User: The target is an ACT domain-containing protein.

Target sequence: MTPKIAGLLTATGHQITVRTSSGGMRVAAIWQVLMPVARDIECVRIVTNSERGFEDMTISFSETIPGSLNAVLRQFEKMTWVATAQLC

Starting minibinder: SLAKLMSPKTIEEILENEILGILRGLKPGQAKKAKRRTQDVIKKYGLDIKFNLEESPKGKYLLEIEIDLKGYSLETKEVYFDFPDKAREIINNN

Modelled complex:
């Protein structure tokens, strides 16, 4: 067991969080969208919460990645299995 | 590790098909078994993945998985994302 998850994702760059309902996350489809920016990814975190009925994937990017993340966000927003997508 | 070199699967394939698949079918009271199976997958593929799985008294689960890619070379990061045919197949079949 590795209980270090809480508080570890203090990112210095932008994050995108993709939320689905339980069982709805399609990691392969997310990866396909992320391929053009794969070099800028610093961390991926997945949270599955059965009590609240959601699955989140949070992708953390380096500080040096400019502006292309809006295009990534729009790709996630078009996916019918994505409940929300947020850029922070 | 040698197991990592002999297994061509990407982290995406392992996450979706082997780890999340276990947890999506998780029933109350099965957290210990699911935790062991997840640890076995991580060990089998030599993954640098951290996870935490908690079960509430009501049999609800919180799973947290973290993959820290800081310090990986660009080539190593691309191995985690080099699976376009697999991703396309999944998208097209739904």
């Amino acid at each position: 067991m590795t209980p270090k998850i809480a508080g570890l994702l203090t990112a210095t760059g932008h994050q995108i969080t993709v939320r689905t309902s339980s069982g709805g996350m399609r990691v392969a489809a997310i990866w396909q969208v992320l391929m053009p920016v794969a070099r800028d990814i610093e961390c991926v975190r997945i949270v599955t919460n059965s009590e609240r009925g959601f699955e989140d994937m949070t992708i953390s990017f380096s500080e040096t990645i400019p502006g292309s993340l809006n295009a990534v966000l729009r790709q996630f927003e078009k996916m019918t299995w994505v409940a929300t997508a947020q850029l922070c | 590790s040698l197991a990592k070199l002999m297994s061509p699967k990407t982290i995406e394939e392992i996450l979706e098909n082997e780890i999340l698949g276990i947890l999506r079918g998780l029933k109350p009271g099965q957290a210990k078994k699911a935790k062991r199976r997840t640890q076995d997958v991580i060990k089998k593929y030599g993954l640098d993945i951290k996870f935490n799985l908690e079960e509430s008294p009501k049999g609800k689960y919180l799973l947290e998985i973290e993959i820290d890619l800081k310090g990986y070379s660009l080539e190593t990061k691309e191995v985690y994302f080099d699976f376009p045919d697999k991703a396309r197949e999944i998208i097209n079949n739904n």

Model: Every structure and binding effect here is a computed prediction, presumably a reasonable guess, and none is measured.

User: The first round changes binder E to S at position 64 and L to R at position 69. E64 forms a salt bridge with target R45, while L69 touches target E42 and pairs with its backbone. Does the variant at least match the start?

Model: No, it is predicted to fall far short, with no reliable bound arrangement. Losing the salt bridge or disturbing the backbone pairing could be responsible. The start remains the working design.

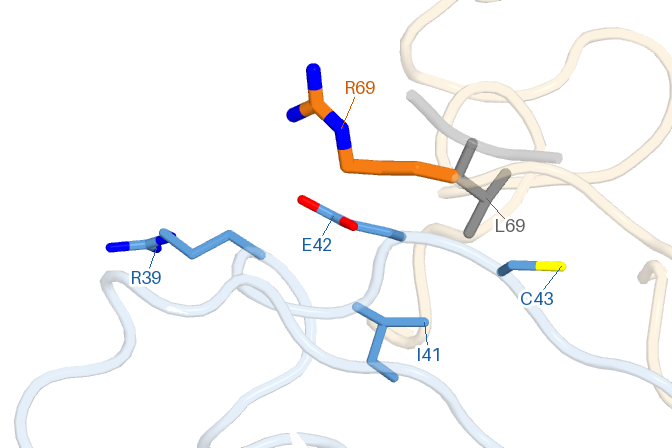
L to R at position 69 is shown near target E42 and C43, with the old side chain gray, the new one orange and target residues blue. The close-ups each come from a single predicted structure, whose polar contacts are dashed; the text goes by what most predictions agree on, which may be fewer bonds.

User: Next come I to V at position 11 and E to K at position 12, in the binder's first helix. I11 grazes target W31, and E12 rests against target V27, A28 and W31. Should binding change?

Model: It should stay about the same, so the working design stands. V11 has no steady contact, while K12 keeps the glutamate's partners. That packing probably depends little on charge.

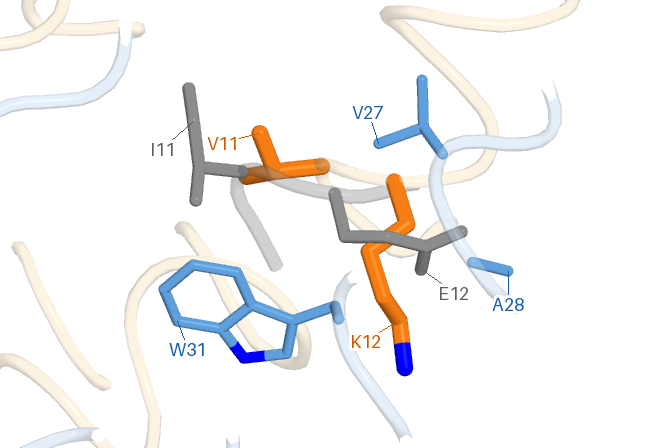
I to V at position 11 and E to K at position 12 appear with target V27, A28 and W31.

User: Predict the consequence of E to Y at position 12 and E to I at position 16. E12 lies against target V27, A28 and W31, and E16 touches V27 and hydrogen-bonds to its backbone.

Model: Probably much weaker engagement. Y12 finds no stable partner, and I16 meets target V27 and I46 but cannot supply the side-chain hydrogen bond. Either loss could unsettle the helix.

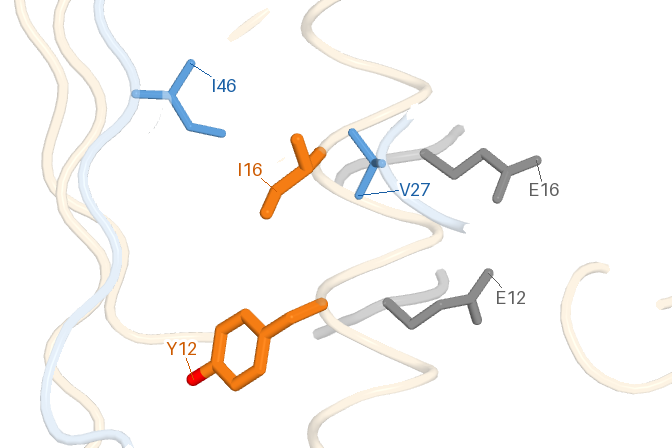
E to Y at position 12 and E to I at position 16 appear near target V27 and I46, with the old binder overlaid on the new pose.

User: What about P to A at position 8 and T to E at position 10? Neither first-helix residue steadily touches the target. Is binding tighter or looser?

Model: Tighter, by prediction, and this becomes the working design. The binder shifts: A8 touches target M35 and its backbone hydrogen-bonds to target W31, while E10 makes no lasting contact. Binder L15 gains target V27 and V44, and binder I19 gains I46. Removing proline may regularize the helix, though neither substitution is tested alone.

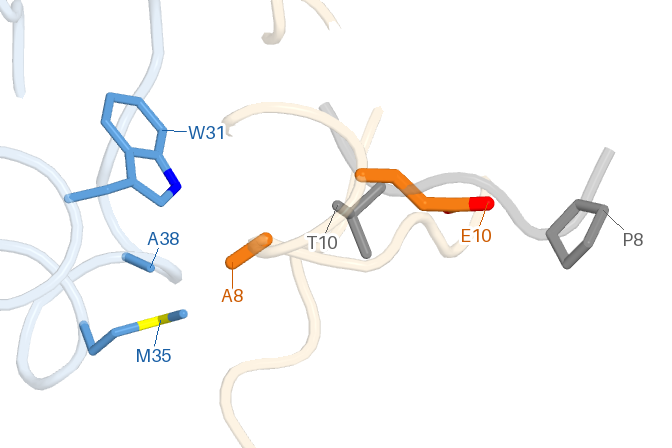
P to A at position 8 and T to E at position 10 appear near target W31 and M35, with the old binder overlaid on the new pose.

User: Would E to K at position 12 and D to G at position 85 help? E12 now touches target A28 and W31, while D85, in the third helix, has no steady partner.

Model: No, predicted engagement is about the same, and neither is kept. K12 retains those contacts and G85 adds none, again suggesting that lysine can stand in for glutamate here.

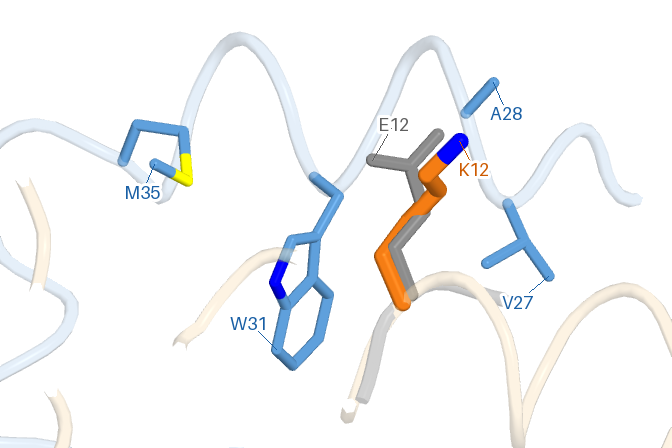
E to K at position 12 appears with target A28 and W31.

User: Take E to L at position 12 and I to L at position 19. E12 contacts target A28 and W31, and I19 contacts target I46. Is this at least as good as the working design?

Model: No, it is predicted to be far worse. In a shifted pose, L12 meets target W31 and V44, L19 loses its contact, and binder A8 leaves target W31 and M35. The leucines may favor a less useful seating of the helix.

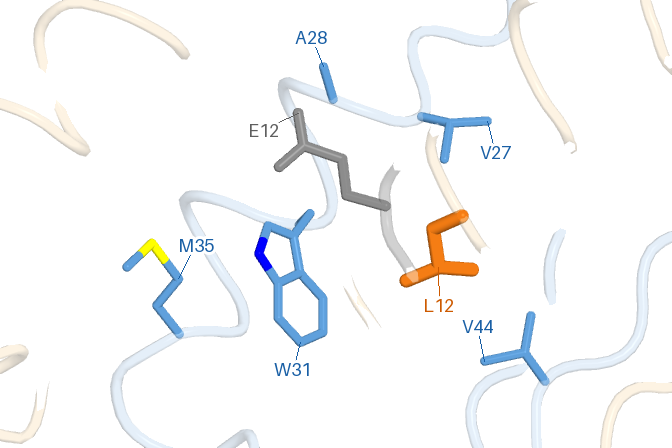
E to L at position 12 appears with target A28, W31 and V44.

User: Do K to V at position 50 and Y to L at position 61 leave binding intact? K50, in the first strand, has no steady contact. Y61, in the second, lies against target T48 and S50 and bonds to S50 through its backbone.

Model: They should change it greatly for the worse. The pose moves, V50 reaches target I5, and L61 keeps the backbone bonds but loses the packing. The aromatic ring may help seat this end of the strand.

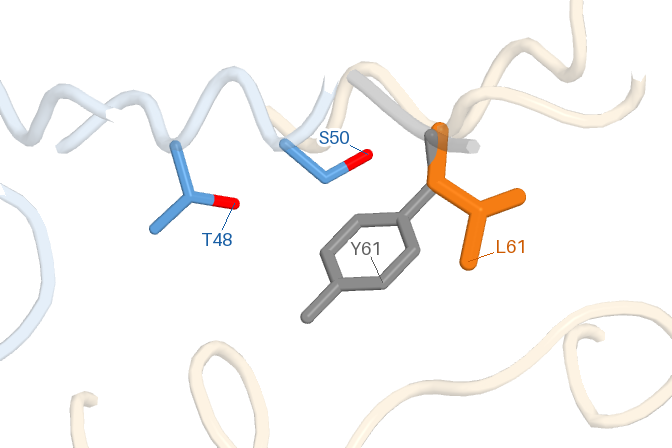
Y to L at position 61 appears with target T48 and S50.

User: What follows from L to E at position 69 and I to G at position 91? Loop residue L69 touches target E42 and pairs with its backbone, while I91 has no regular target partner.

Model: Probably far weaker engagement, with no dependable pose. Glutamate could repel target E42, and glycine could destabilize the binder's third helix.

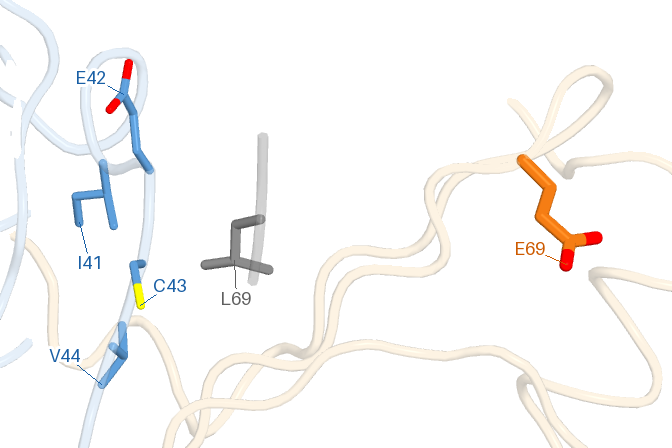
L to E at position 69 is overlaid on the earlier pose, near target E42, C43 and V44.

User: Consider R to W at position 24 and K to R at position 60. R24 forms a salt bridge with target E55 and hydrogen-bonds to the backbone of target G23 and M25. K60 touches target E51. Tighter or looser?

Model: Much looser, the prediction suggests, and no convincing complex emerges. Tryptophan cannot reproduce arginine's charged network, which seems a likelier cause than the conservative substitution at 60.

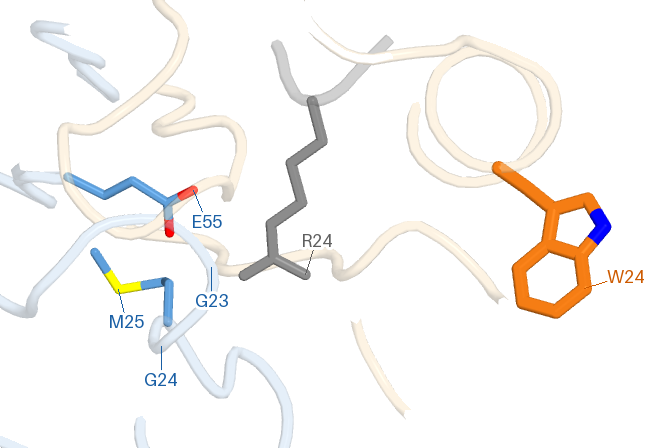
R to W at position 24 is overlaid on the earlier pose, near target G23, M25 and E55.

User: Would L to A at position 23 and K to R at position 50 help? First-helix L23 sits against target I46 and T48, and K50 lacks a steady partner.

Model: No, modelled engagement is essentially unaffected, so neither is adopted. A23 keeps only T48, R50 stays unengaged, and binder L20 picks up target M25. Leucine's bulk seems dispensable at 23.

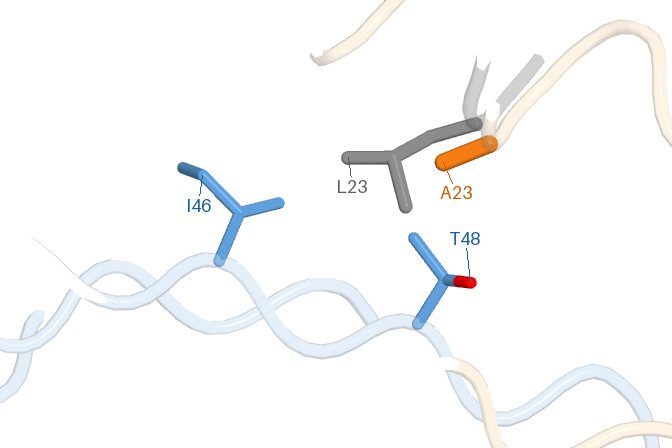
L to A at position 23 appears with target I46 and T48.

User: Now try E to R at position 12 and T to A at position 38. E12 touches target A28 and W31, while second-helix T38 has no stable contact. Does this match the working design?

Model: No, it is expected to fall short. R12 keeps the same partners and A38 gains none, but binder I19 loses target I46. With lysine tolerated at 12, charge alone is an unlikely cause, and the contacts offer no clear explanation.

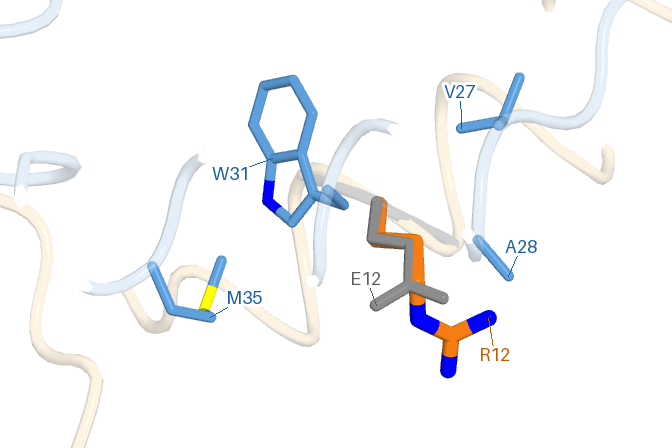
E to R at position 12 appears with target A28 and W31.

User: Should I to Y at position 65 and I to E at position 91 alter binding? Second-strand I65 pairs with the backbone of target I46, and I91 has no steady contact.

Model: Yes, predicted binding is far worse, and the binder cannot be placed reliably. Tyrosine may crowd the paired strands, or losing isoleucine at 91 may harm the binder's own fold.

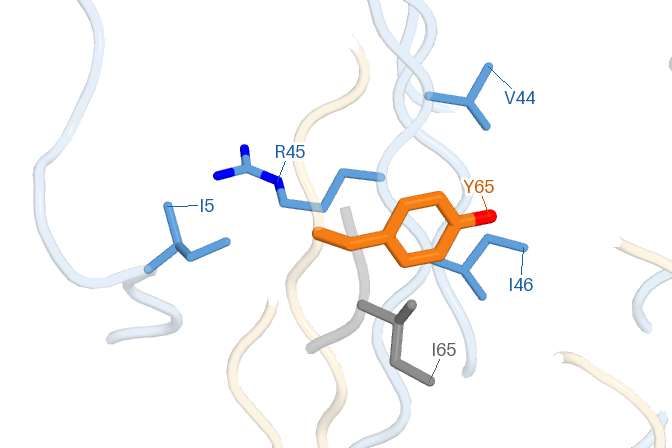
I to Y at position 65 is overlaid on the earlier pose, near target V44, R45 and I46.

User: Predict the effect of I to V at position 11 and L to D at position 74. I11 now rests on target W31, and third-helix L74 brushes target A38, R39 and I41.

Model: Probably much weaker engagement. V11 keeps W31 and D74 meets R39, but the pose shifts and binder A8 and E12 lose W31. Valine is tolerated in the second round, so suspicion falls on placing aspartate near a partly nonpolar surface.

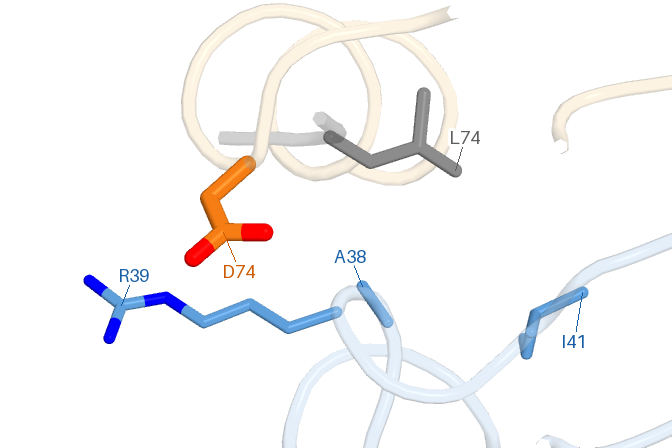
L to D at position 74 appears with target A38, R39 and I41.

User: Take L to S at position 5, in a loop, and P to I at position 84, in the third helix. Neither old residue steadily contacts the target. Is binding tighter or looser?

Model: Much tighter, by prediction, and this becomes the working design. S5 has no steady contact, while I84 settles against target V44 and I46. As the pose shifts, binder I65 and I67 gain packing on that same patch, and binder A8 and I11 leave target W31. Isoleucine plausibly both steadies the helix and covers nonpolar surface, though its effect is not isolated.

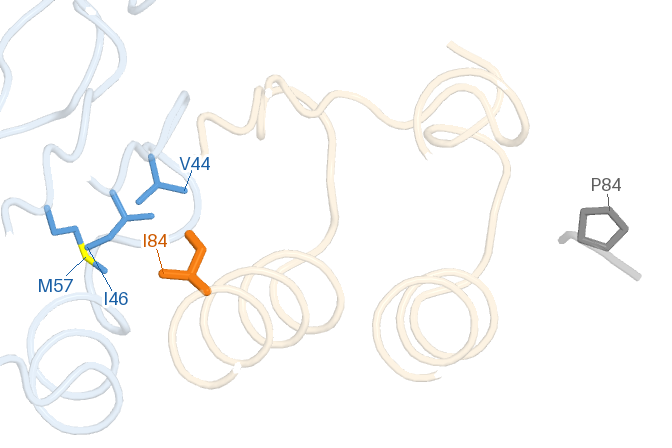
P to I at position 84 appears near target V44, I46 and M57, with the old binder overlaid on the new pose.

User: Would E to F at position 54 and E to W at position 64 help? These strand residues form salt bridges with target K4 and R45 respectively, and E64 also contacts target P3, K4 and I5.

Model: No, engagement is predicted to stay about level, and neither is kept. F54 has no steady partner, while W64 lies against target R45 and V47. The salt bridges may be dispensable, or the new packing may offset their loss.

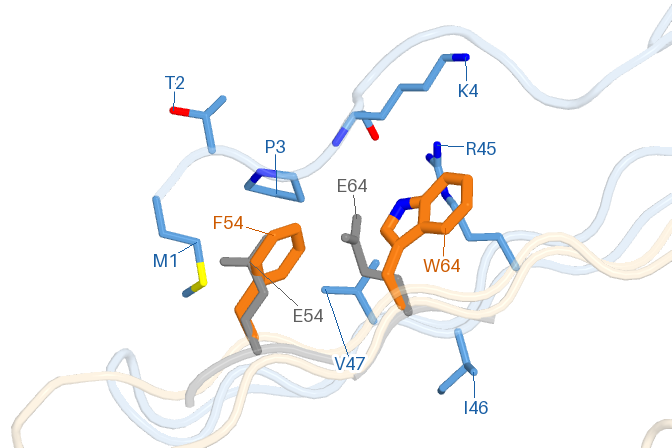
E to F at position 54 and E to W at position 64 appear with target K4, R45 and V47.

User: Consider E to R at position 54 and K to E at position 60. E54 pairs with target K4, and K60 touches target S50 and E51. Is this at least as good as the working design?

Model: Yes, it is predicted to match it, though it does not replace it. R54 loses K4, and E60 keeps both neighbors. Neither charge seems decisive.

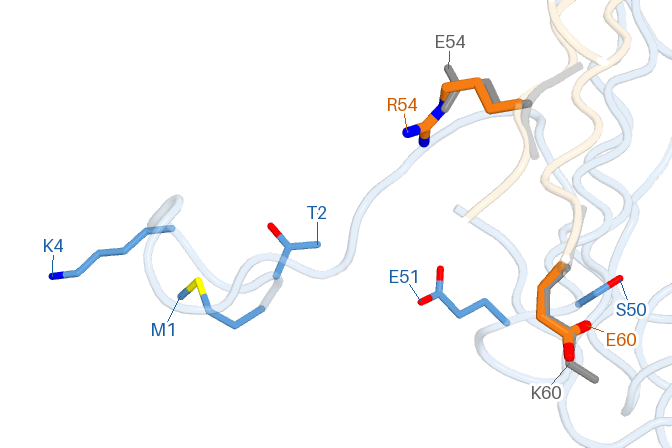
E to R at position 54 and K to E at position 60 appear with target K4, S50 and E51.

User: Which design comes out best, and what does this target want?

Model: The best carries P to A at position 8, T to E at position 10, L to S at position 5 and P to I at position 84. It is predicted to bind far better than the start, with a confidently modelled interface.

Its sequence: SLAKSMSAKEIEEILENEILGILRGLKPGQAKKAKRRTQDVIKKYGLDIKFNLEESPKGKYLLEIEIDLKGYSLETKEVYFDFIDKAREIINNN

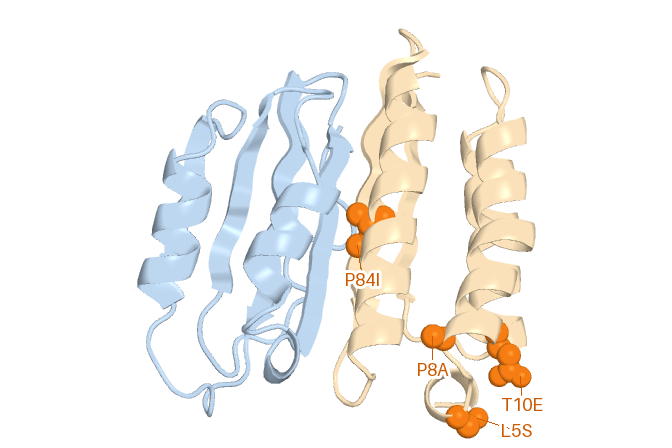
The whole final complex shows the target pale blue and the binder pale orange, with side chains that differ from the start as orange spheres.

The predictions favor a binder whose second strand and following loop pair with the target's backbone: Y61 with target S50, L63 with T48, I65 with I46, I67 with V44, and L69 and K70 with E42. They also favor nonpolar cover beside that pairing. Binder I65, I67 and I84 cover target V44 and I46, binder F81 sits among target V27, W31, L34 and M57, and binder L74 meets W31. Among the polar contacts, binder K77 bonds to the target backbone around R39, and binder R88 pairs with target E55.

Charge appears flexible at binder positions 54 and 60, and lysine is tolerated at 12. The predictions disfavor variants with a charge at 69 or 74, tyrosine at 65, leucine at 61, tryptophan at 24, tyrosine or leucine at 12, or glycine or glutamate at 91. Each of those comes with a second substitution and precedes the final pose, so these cautions are inferences.